# Nanobody replacements against a Polaromonas tetratricopeptide repeat protein

The target is the tetratricopeptide repeat-containing protein from Polaromonas sp. YR568: MAPGDFYMLGSLQAEMKKIEPAIHSLEHEIQLSLTLSESYYLCSSAIILASLLIEAGDIPEAKKILKLVDPGEGGFIPHVGYKTKVELLARVEEKLKK

Starting nanobody, numbered sequentially along its chain: QVQLQESGGGLVQAGGSLRLSCAASGRIFSRGIMGWFRKAPGKEREFVAAIILRRDEIYYADSVKGRFAFSRDNAKNTVYLQMNSLKPEDTAVYYCVAILFIIGSSGGVYAKRYWGQGTQVTVSS

Co-folded model of the target and the binder:
């Protein structure tokens, strides 16, 4: 799979509500981005992955993934819409209060 | 800048078949996803089928697997949805969608979604 292929697959899997497959695909893209020192798909993949992890209750991993996102950046998340890093961090705090 | 035109909807009896077409204008056919979603009254828009264009990989919702077949014609910039063994619960407005992955000014990739106008499919019992 070339760079971006796992991001496209993960995005589609999230549209299909196949959450665990989407997480695995997006983790693959992020790992590929880090291995290649390429950032083209990094932010978009991390934004979707963090949202999926937040809703699955894996807050520590969601926070770790969000560190990969530059301040002020965001992206489109299937079934959620456009969200920024700041908005996702706010969602993390909501989940921690419960 | 991408326009999608669906056709092929209509009224059909349960057990029947319809073929939906979606013709695209603009550049979408090497980097993106083309697919079909449907909206029934009182329900959220739901995924039906899609292709990851670069890999020619087709995915279906569980509810349509084995009954619906997705295909494309690159020369015509067109995708198709062959719908067989139709059921009343398939009644919906079917939307063609293109999801393009666009390089932003900061160099990152983001998704942009383009929707067609929709075509009505009505399956009577």
């Amino acid at each position: 799979m070339a760079p971006g292929d796992f991001y496209m697959l993960g995005s589609l899997q999230a549209e299909m509500k196949k959450i665990e497959p989407a997480i695995h695909s997006l983790e693959h893209e992020i790992q590929l981005s880090l291995t290649l020192s390429e950032s083209y798909y990094l932010c978009s993949s991390a934004i979707i992955l963090a949202s999926l992890l937040i809703e699955a209750g894996d807050i520590p991993e969601a926070k770790k993934i969000l560190k990969l996102v530059d301040p002020g950046e965001g992206g489109f998340i299937p079934h959620v819409g456009y969200k920024t890093k700041v908005e996702l961090l706010a969602r993390v705090e909501e989940k921690l209060k419960k | 800048q991408v326009q999608l035109q669906e056709s092929g909807g209509g009224l059909v009896q349960a057990g029947g078949s319809l073929r939906l077409s979606c013709a695209a204008s603009g550049r979408i056919f090497s980097r993106g996803i083309m697919g079909w979603f449907r909206k029934a009254p009182g329900k959220e828009r739901e995924f039906v089928a899609a292709i990851i264009l670069r890999r020619d990989e087709i995915y279906y919702a569980d509810s349509v697997k084995g009954r619906f077949a997705f295909s494309r014609d690159n020369a015509k910039n067109t995708v198709y949805l062959q719908m067989n063994s139709l059921k009343p619960e398939d009644t919906a407005v079917y939307y063609c969608v293109a999801i393009l992955f666009i390089i932003g000014s900061s160099g990152g990739v983001y998704a942009k979604r383009y929707w067609g106008q929709g075509t009505q499919v009505t399956v009577s019992s």

All structures and binding outcomes here are computed rather than measured.

## R113S

Q: What does R113S in the binder's CDR3 do?

A: It is predicted to weaken binding greatly. Arginine forms a salt bridge with target E15 and rests against F76. Serine is probably too short to reach either, and the variant cannot be placed reliably on the target.

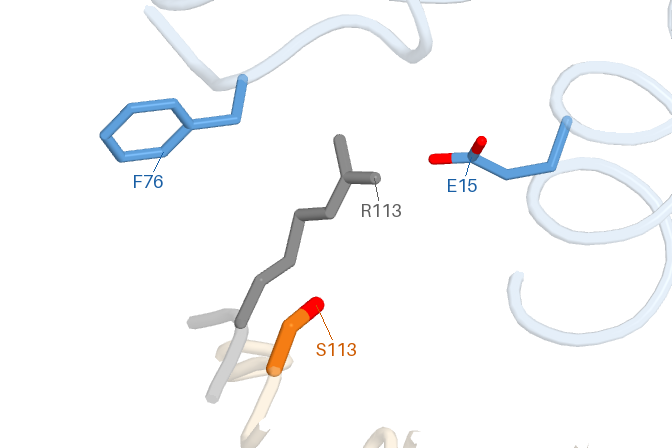
R113S beside target E15 and F76, with the old side chain gray, the new one orange and target residues blue. Here and below, any dashes link polar atoms that lie close in one sampled model; the discussion ignores those that don't recur across predictions.

## Y59V

Q: How does Y59V in CDR2 fare?

A: It comes out far behind the starting design in the prediction. Tyrosine covers the target's hydrophobic helix residues L9, L12 and M16, a patch that valine likely cannot span. No dependable complex emerges.

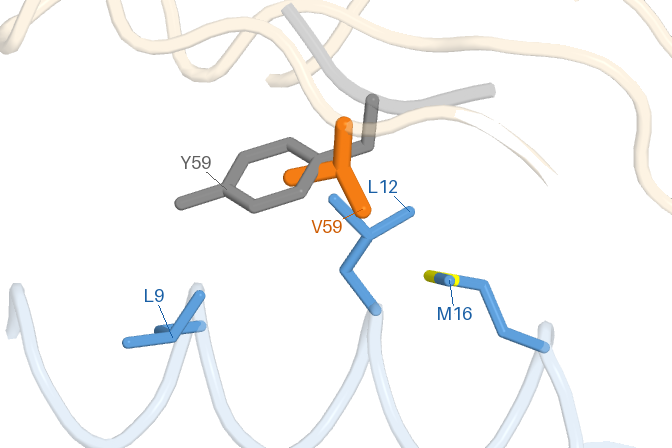
Y59V with target L9, L12 and M16.

## R31I/A50L/R55V

Q: What happens with R31I/A50L/R55V in CDR1 and CDR2?

A: This variant is predicted to bind far worse, and its placement is uncertain. In the starting binder, R31 grazes target M8 and Y41, A50 sits against L12, and R55 touches M1 and pairs with acidic D5. Lost charge or crowding could be responsible.

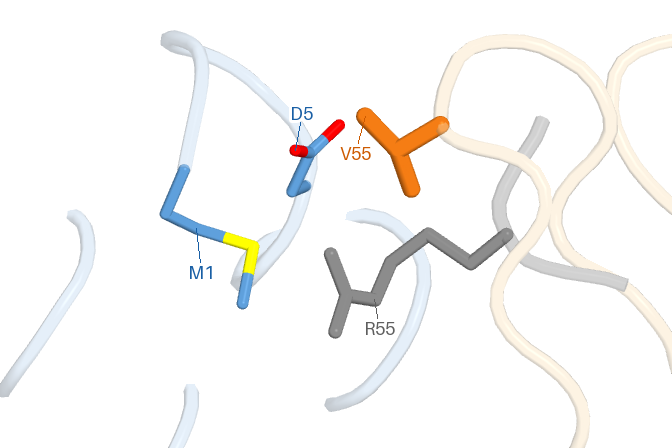
R55V with target M1 and D5.

## F101S/G107A/R113V

Q: What is the effect of F101S/G107A/R113V in CDR3?

A: It is predicted to diminish binding sharply, leaving no trustworthy arrangement. The binder gives up the ring that lies on target Y7 and M8 and the arginine that meets E15 and F76. These losses may matter more than the change at binder G107, which only brushes target Y40.

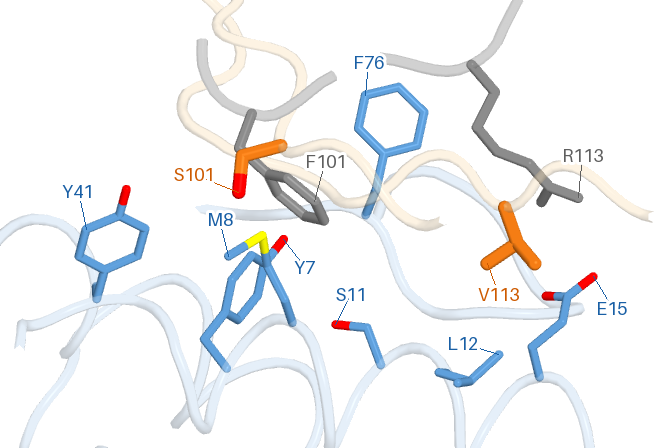
F101S/R113V with target residues including Y7, M8, E15 and F76.

## R55Y

Q: How does R55Y in CDR2 compare?

A: Predicted binding is far worse. Tyrosine cannot reproduce the arginine's salt bridge to target D5 and may fit poorly against M1. With the complex unresolved, charge and shape cannot be told apart as causes.

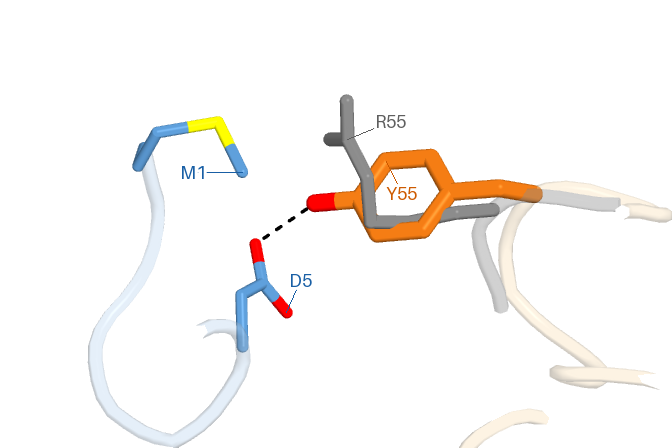
R55Y with target M1 and D5.

## R54Y/Y59F

Q: What comes of R54Y/Y59F in CDR2?

A: The pair comes out behind in the prediction, so the starting design stays. Binder R54 gives up its salt bridge to target D5, while binder Y59, over target L9, L12 and M16, sheds only a hydroxyl. The charge seems the likelier loss, though no reliable structure confirms it.

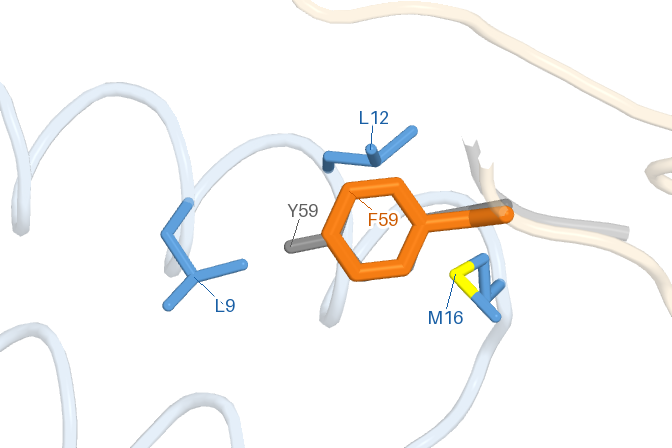
Y59F with target L9, L12 and M16.

## A111Q

Q: What does A111Q in CDR3 do?

A: It is predicted to strengthen binding and becomes the best design so far. Alanine hardly reaches target Y7, whereas glutamine hydrogen-bonds to Y7 and S11 and leans on F76. Reaching these hydroxyl groups probably explains the gain.

Nearby, binder I103 meets target Y40, and binder V109 trades its packing on Y40 and its bond to S44 for contact with Y7. Binder I52 leaves target M8.

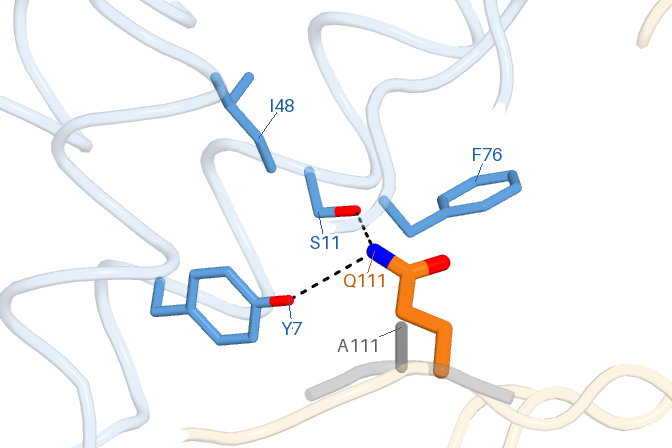
A111Q with target Y7, S11, I48 and F76.

## Y59F/G108A

Q: With Q111 in place, how does Y59F/G108A fare?

A: Predicted binding is about the same, and the pair is not kept. Phenylalanine in CDR2 still covers target L9, L12 and M16, suggesting that the ring matters more than the hydroxyl. Alanine in CDR3 only skims target Y40, as glycine does.

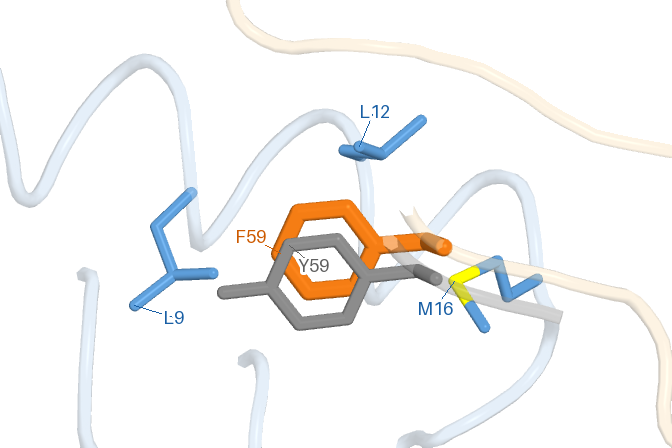
Y59F with target L9, L12 and M16.

## I52L

Q: What happens with I52L in CDR2?

A: It comes out level in the prediction, so I52 stays. Isoleucine touches target L9 and L12, while the similarly sized leucine touches M8 and L9. Other shifts seem to cancel: binder F101 gains target S11, V109 regains its bond to S44, and A50 loses L12.

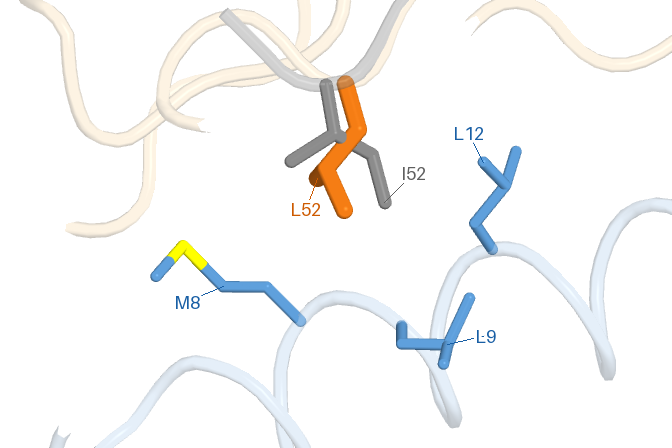
I52L with target M8, L9 and L12.

## A50V

Q: What is the effect of A50V in CDR2?

A: It is predicted to weaken binding severely. Alanine's methyl group sits against target L12, and with valine no convincing complex forms. The space probably admits only a small side chain, consistent with the earlier variant containing A50L.

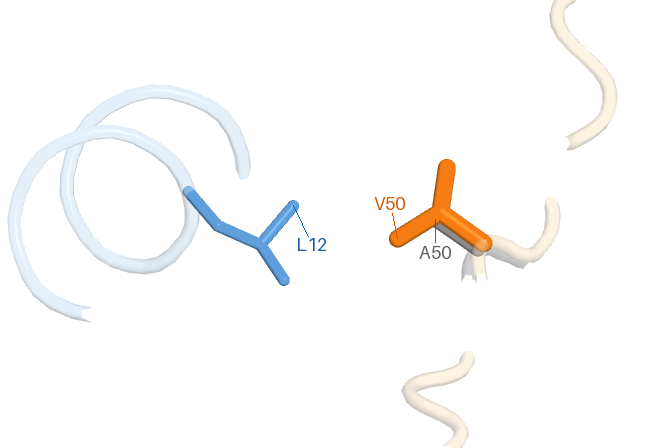
A50V with target L12.

## G104R/G108H/R113Y

Q: How does G104R/G108H/R113Y in CDR3 compare?

A: It is predicted to boost binding, and all three replacements join Q111 in the best design so far. Where glycine barely reaches the target, binder H108 hydrogen-bonds to the backbone of target S39 and touches C43. Binder Y113 exchanges the salt bridge to target E15 for a hydrogen bond and lies against E15 and F76, so reach may matter more than charge here.

Binder R104 has no lasting partner, while V109 recovers its packing on target Y40 and its bond to S44. No single replacement can be given the credit.

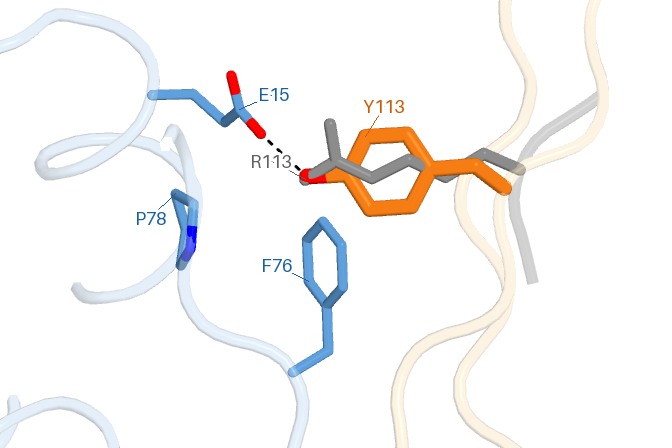
R113Y with target E15, F76 and P78.

## F101I/S106R/H108F

Q: What comes of F101I/S106R/H108F in CDR3?

A: The prediction puts it far behind the best design so far. Binder I101 keeps target M8 but loses Y7. Binder F108 touches target C43 and E73, but lacks the ring nitrogens to bond with S39. These losses apparently outweigh the new contact between binder R106 and target Y40.

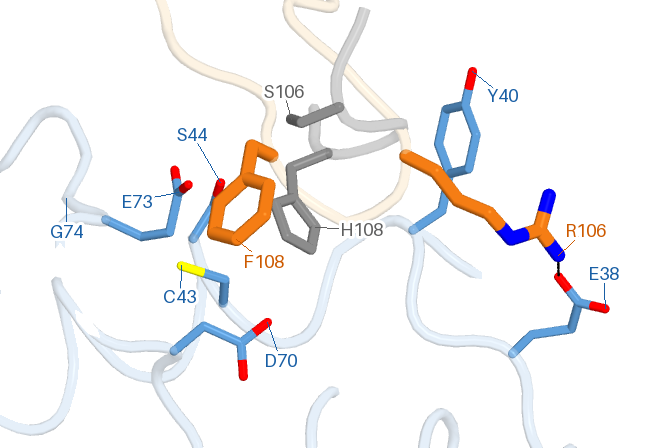
H108F/S106R with target residues including Y40, C43 and E73.

## V109L

Q: What does V109L in CDR3 do?

A: The variant is predicted to bind worse. Valine nestles against target Y40 and Y41, with its backbone hydrogen-bonded to that of Y40. Leucine keeps Y41 and the bond to S44 and reaches Y7, but loses Y40, while binder H108 leaves target C43. The longer side chain may displace the loop.

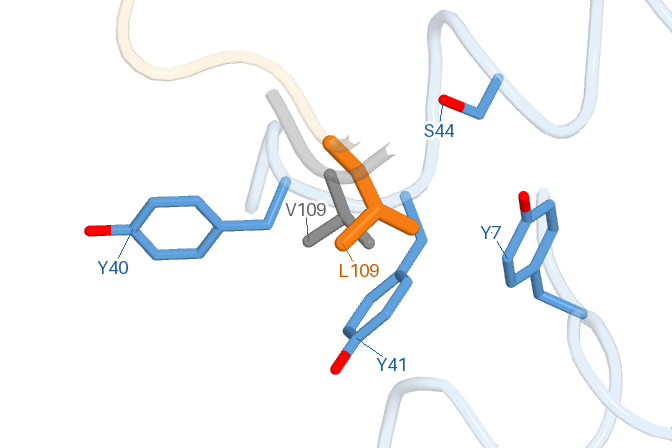
V109L with target Y7, Y40, Y41 and S44.

## R54Y/R104F/Q111Y

Q: How does R54Y/R104F/Q111Y, across CDR2 and CDR3, fare?

A: It is predicted to diminish binding greatly. Binder Y54 still touches target D5, but neither it nor R55 now forms a salt bridge there. Binder Y111 bonds to target E15 and contacts S11, F76 and P78, at the cost of glutamine's bonds to Y7 and S11. Position 104 stays unengaged. Losing the original polar partners plausibly contributes.

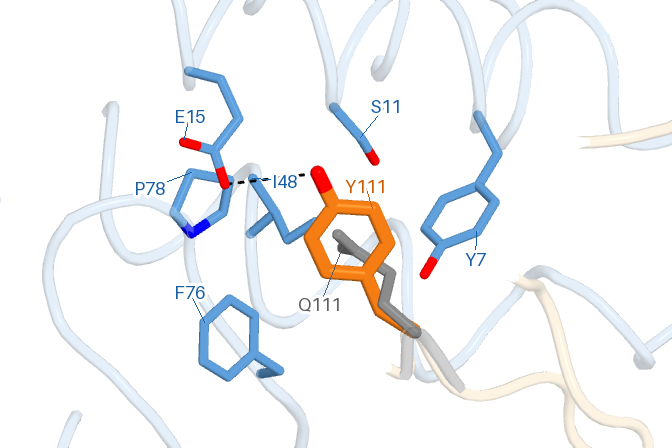
Q111Y with target residues including Y7, S11, E15, F76 and P78.

## I33M/Y59Q/Y113I

Q: What happens with I33M/Y59Q/Y113I, one replacement in each CDR?

A: Predicted binding is much worse, with no clear placement on the target. The binder loses the ring over target L9, L12 and M16, and the tyrosine serving E15 and F76. Either could be costly. Binder I33 only grazes target M8 and L12, and its share is unknown.

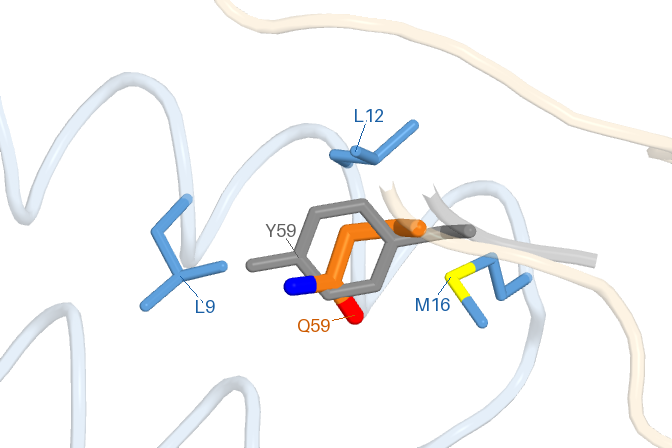
Y59Q with target L9, L12 and M16.

## I103P/Y110G

Q: What is the effect of I103P/Y110G in CDR3?

A: The pair comes out ahead in the prediction and is carried forward. Binder P103 rests on target Y40, whereas I103 has no steady contact at this stage. Binder Y110 only brushes target Y7 and S44, so glycine sacrifices little. Binder R104 now hydrogen-bonds to target Y82, and V109 adds contact with Y7. Rigid proline and flexible glycine may together let the loop settle more closely.

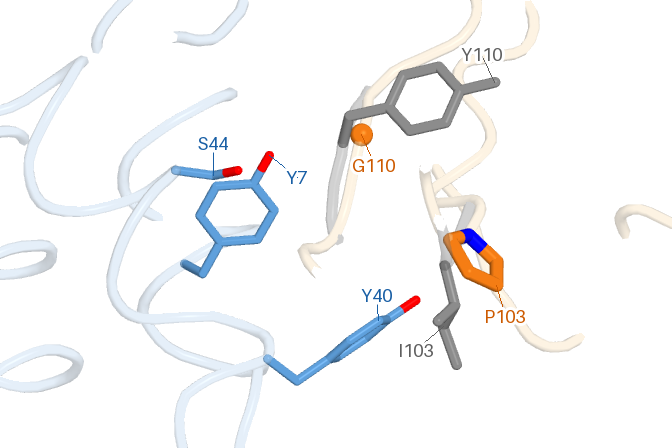
I103P/Y110G with target Y7, Y40 and S44.

## R55W/F101M

Q: How does R55W/F101M, in CDR2 and CDR3, compare?

A: Predicted binding is essentially unchanged, and neither replacement is kept. Binder W55 loses the salt bridge but spreads over target M1, D5 and L9, while M101 retains target Y7 and M8. Binder R31 now pairs with target D5 and bonds to the backbone of P3. This substitute charge and the broader packing may provide compensation that R55Y lacks.

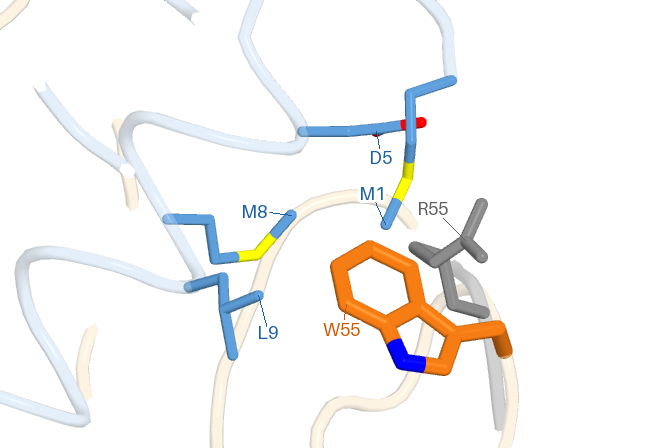
R55W with target M1, D5, M8 and L9.

## I52Y

Q: What does I52Y in CDR2 do?

A: It is predicted to weaken binding. Tyrosine hydrogen-bonds to target D5 and touches M8, but abandons L9 and L12, and binder A50 also loses target L12. The polar bond apparently does not repay the lost hydrophobic packing.

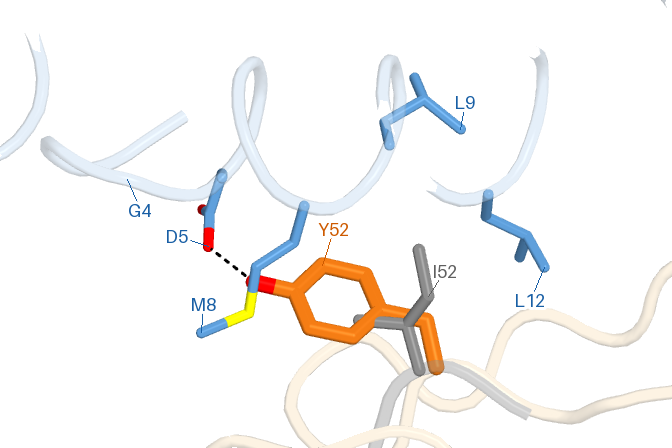
I52Y with target G4, D5, M8, L9 and L12.

## The resulting design

The best design overall is predicted to bind far better than the start, with a confidently modelled interface. It carries I103P/G104R/G108H/Y110G/A111Q/R113Y: QVQLQESGGGLVQAGGSLRLSCAASGRIFSRGIMGWFRKAPGKEREFVAAIILRRDEIYYADSVKGRFAFSRDNAKNTVYLQMNSLKPEDTAVYYCVAILFIPRSSGHVGQKYYWGQGTQVTVSS

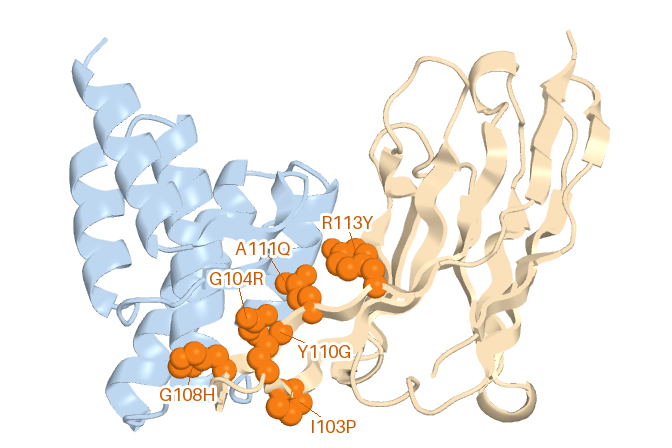
The final complex, with the target pale blue, the binder pale orange and side chains that differ from the start as orange spheres.

## What this target wants

Over target L9, L12 and M16, the predictions favor closely fitted hydrophobic side chains: alanine at binder position 50, isoleucine or leucine at 52, and an aromatic ring at 59, beside framework F47. They also favor a positive partner for target D5, supplied by binder R54 and R55, and phenylalanine or possibly methionine at 101 to span target Y7 and M8.

The predicted gains all come from CDR3. Glutamine at 111, bonding to target Y7 and S11, is the only one shown in isolation. In combinations, the predictions favor binder H108 at target S39, Y113 at E15 and F76, and a loop with P103 and G110 in which R104 reaches target Y82. Valine at 109 preserves the backbone pairing with target Y40.

The predictions argue against extra bulk at binder positions 50 and 109, tyrosine at 52 or 55, short side chains at 113, removing the ring at 59, and leaving target D5 without a charged partner.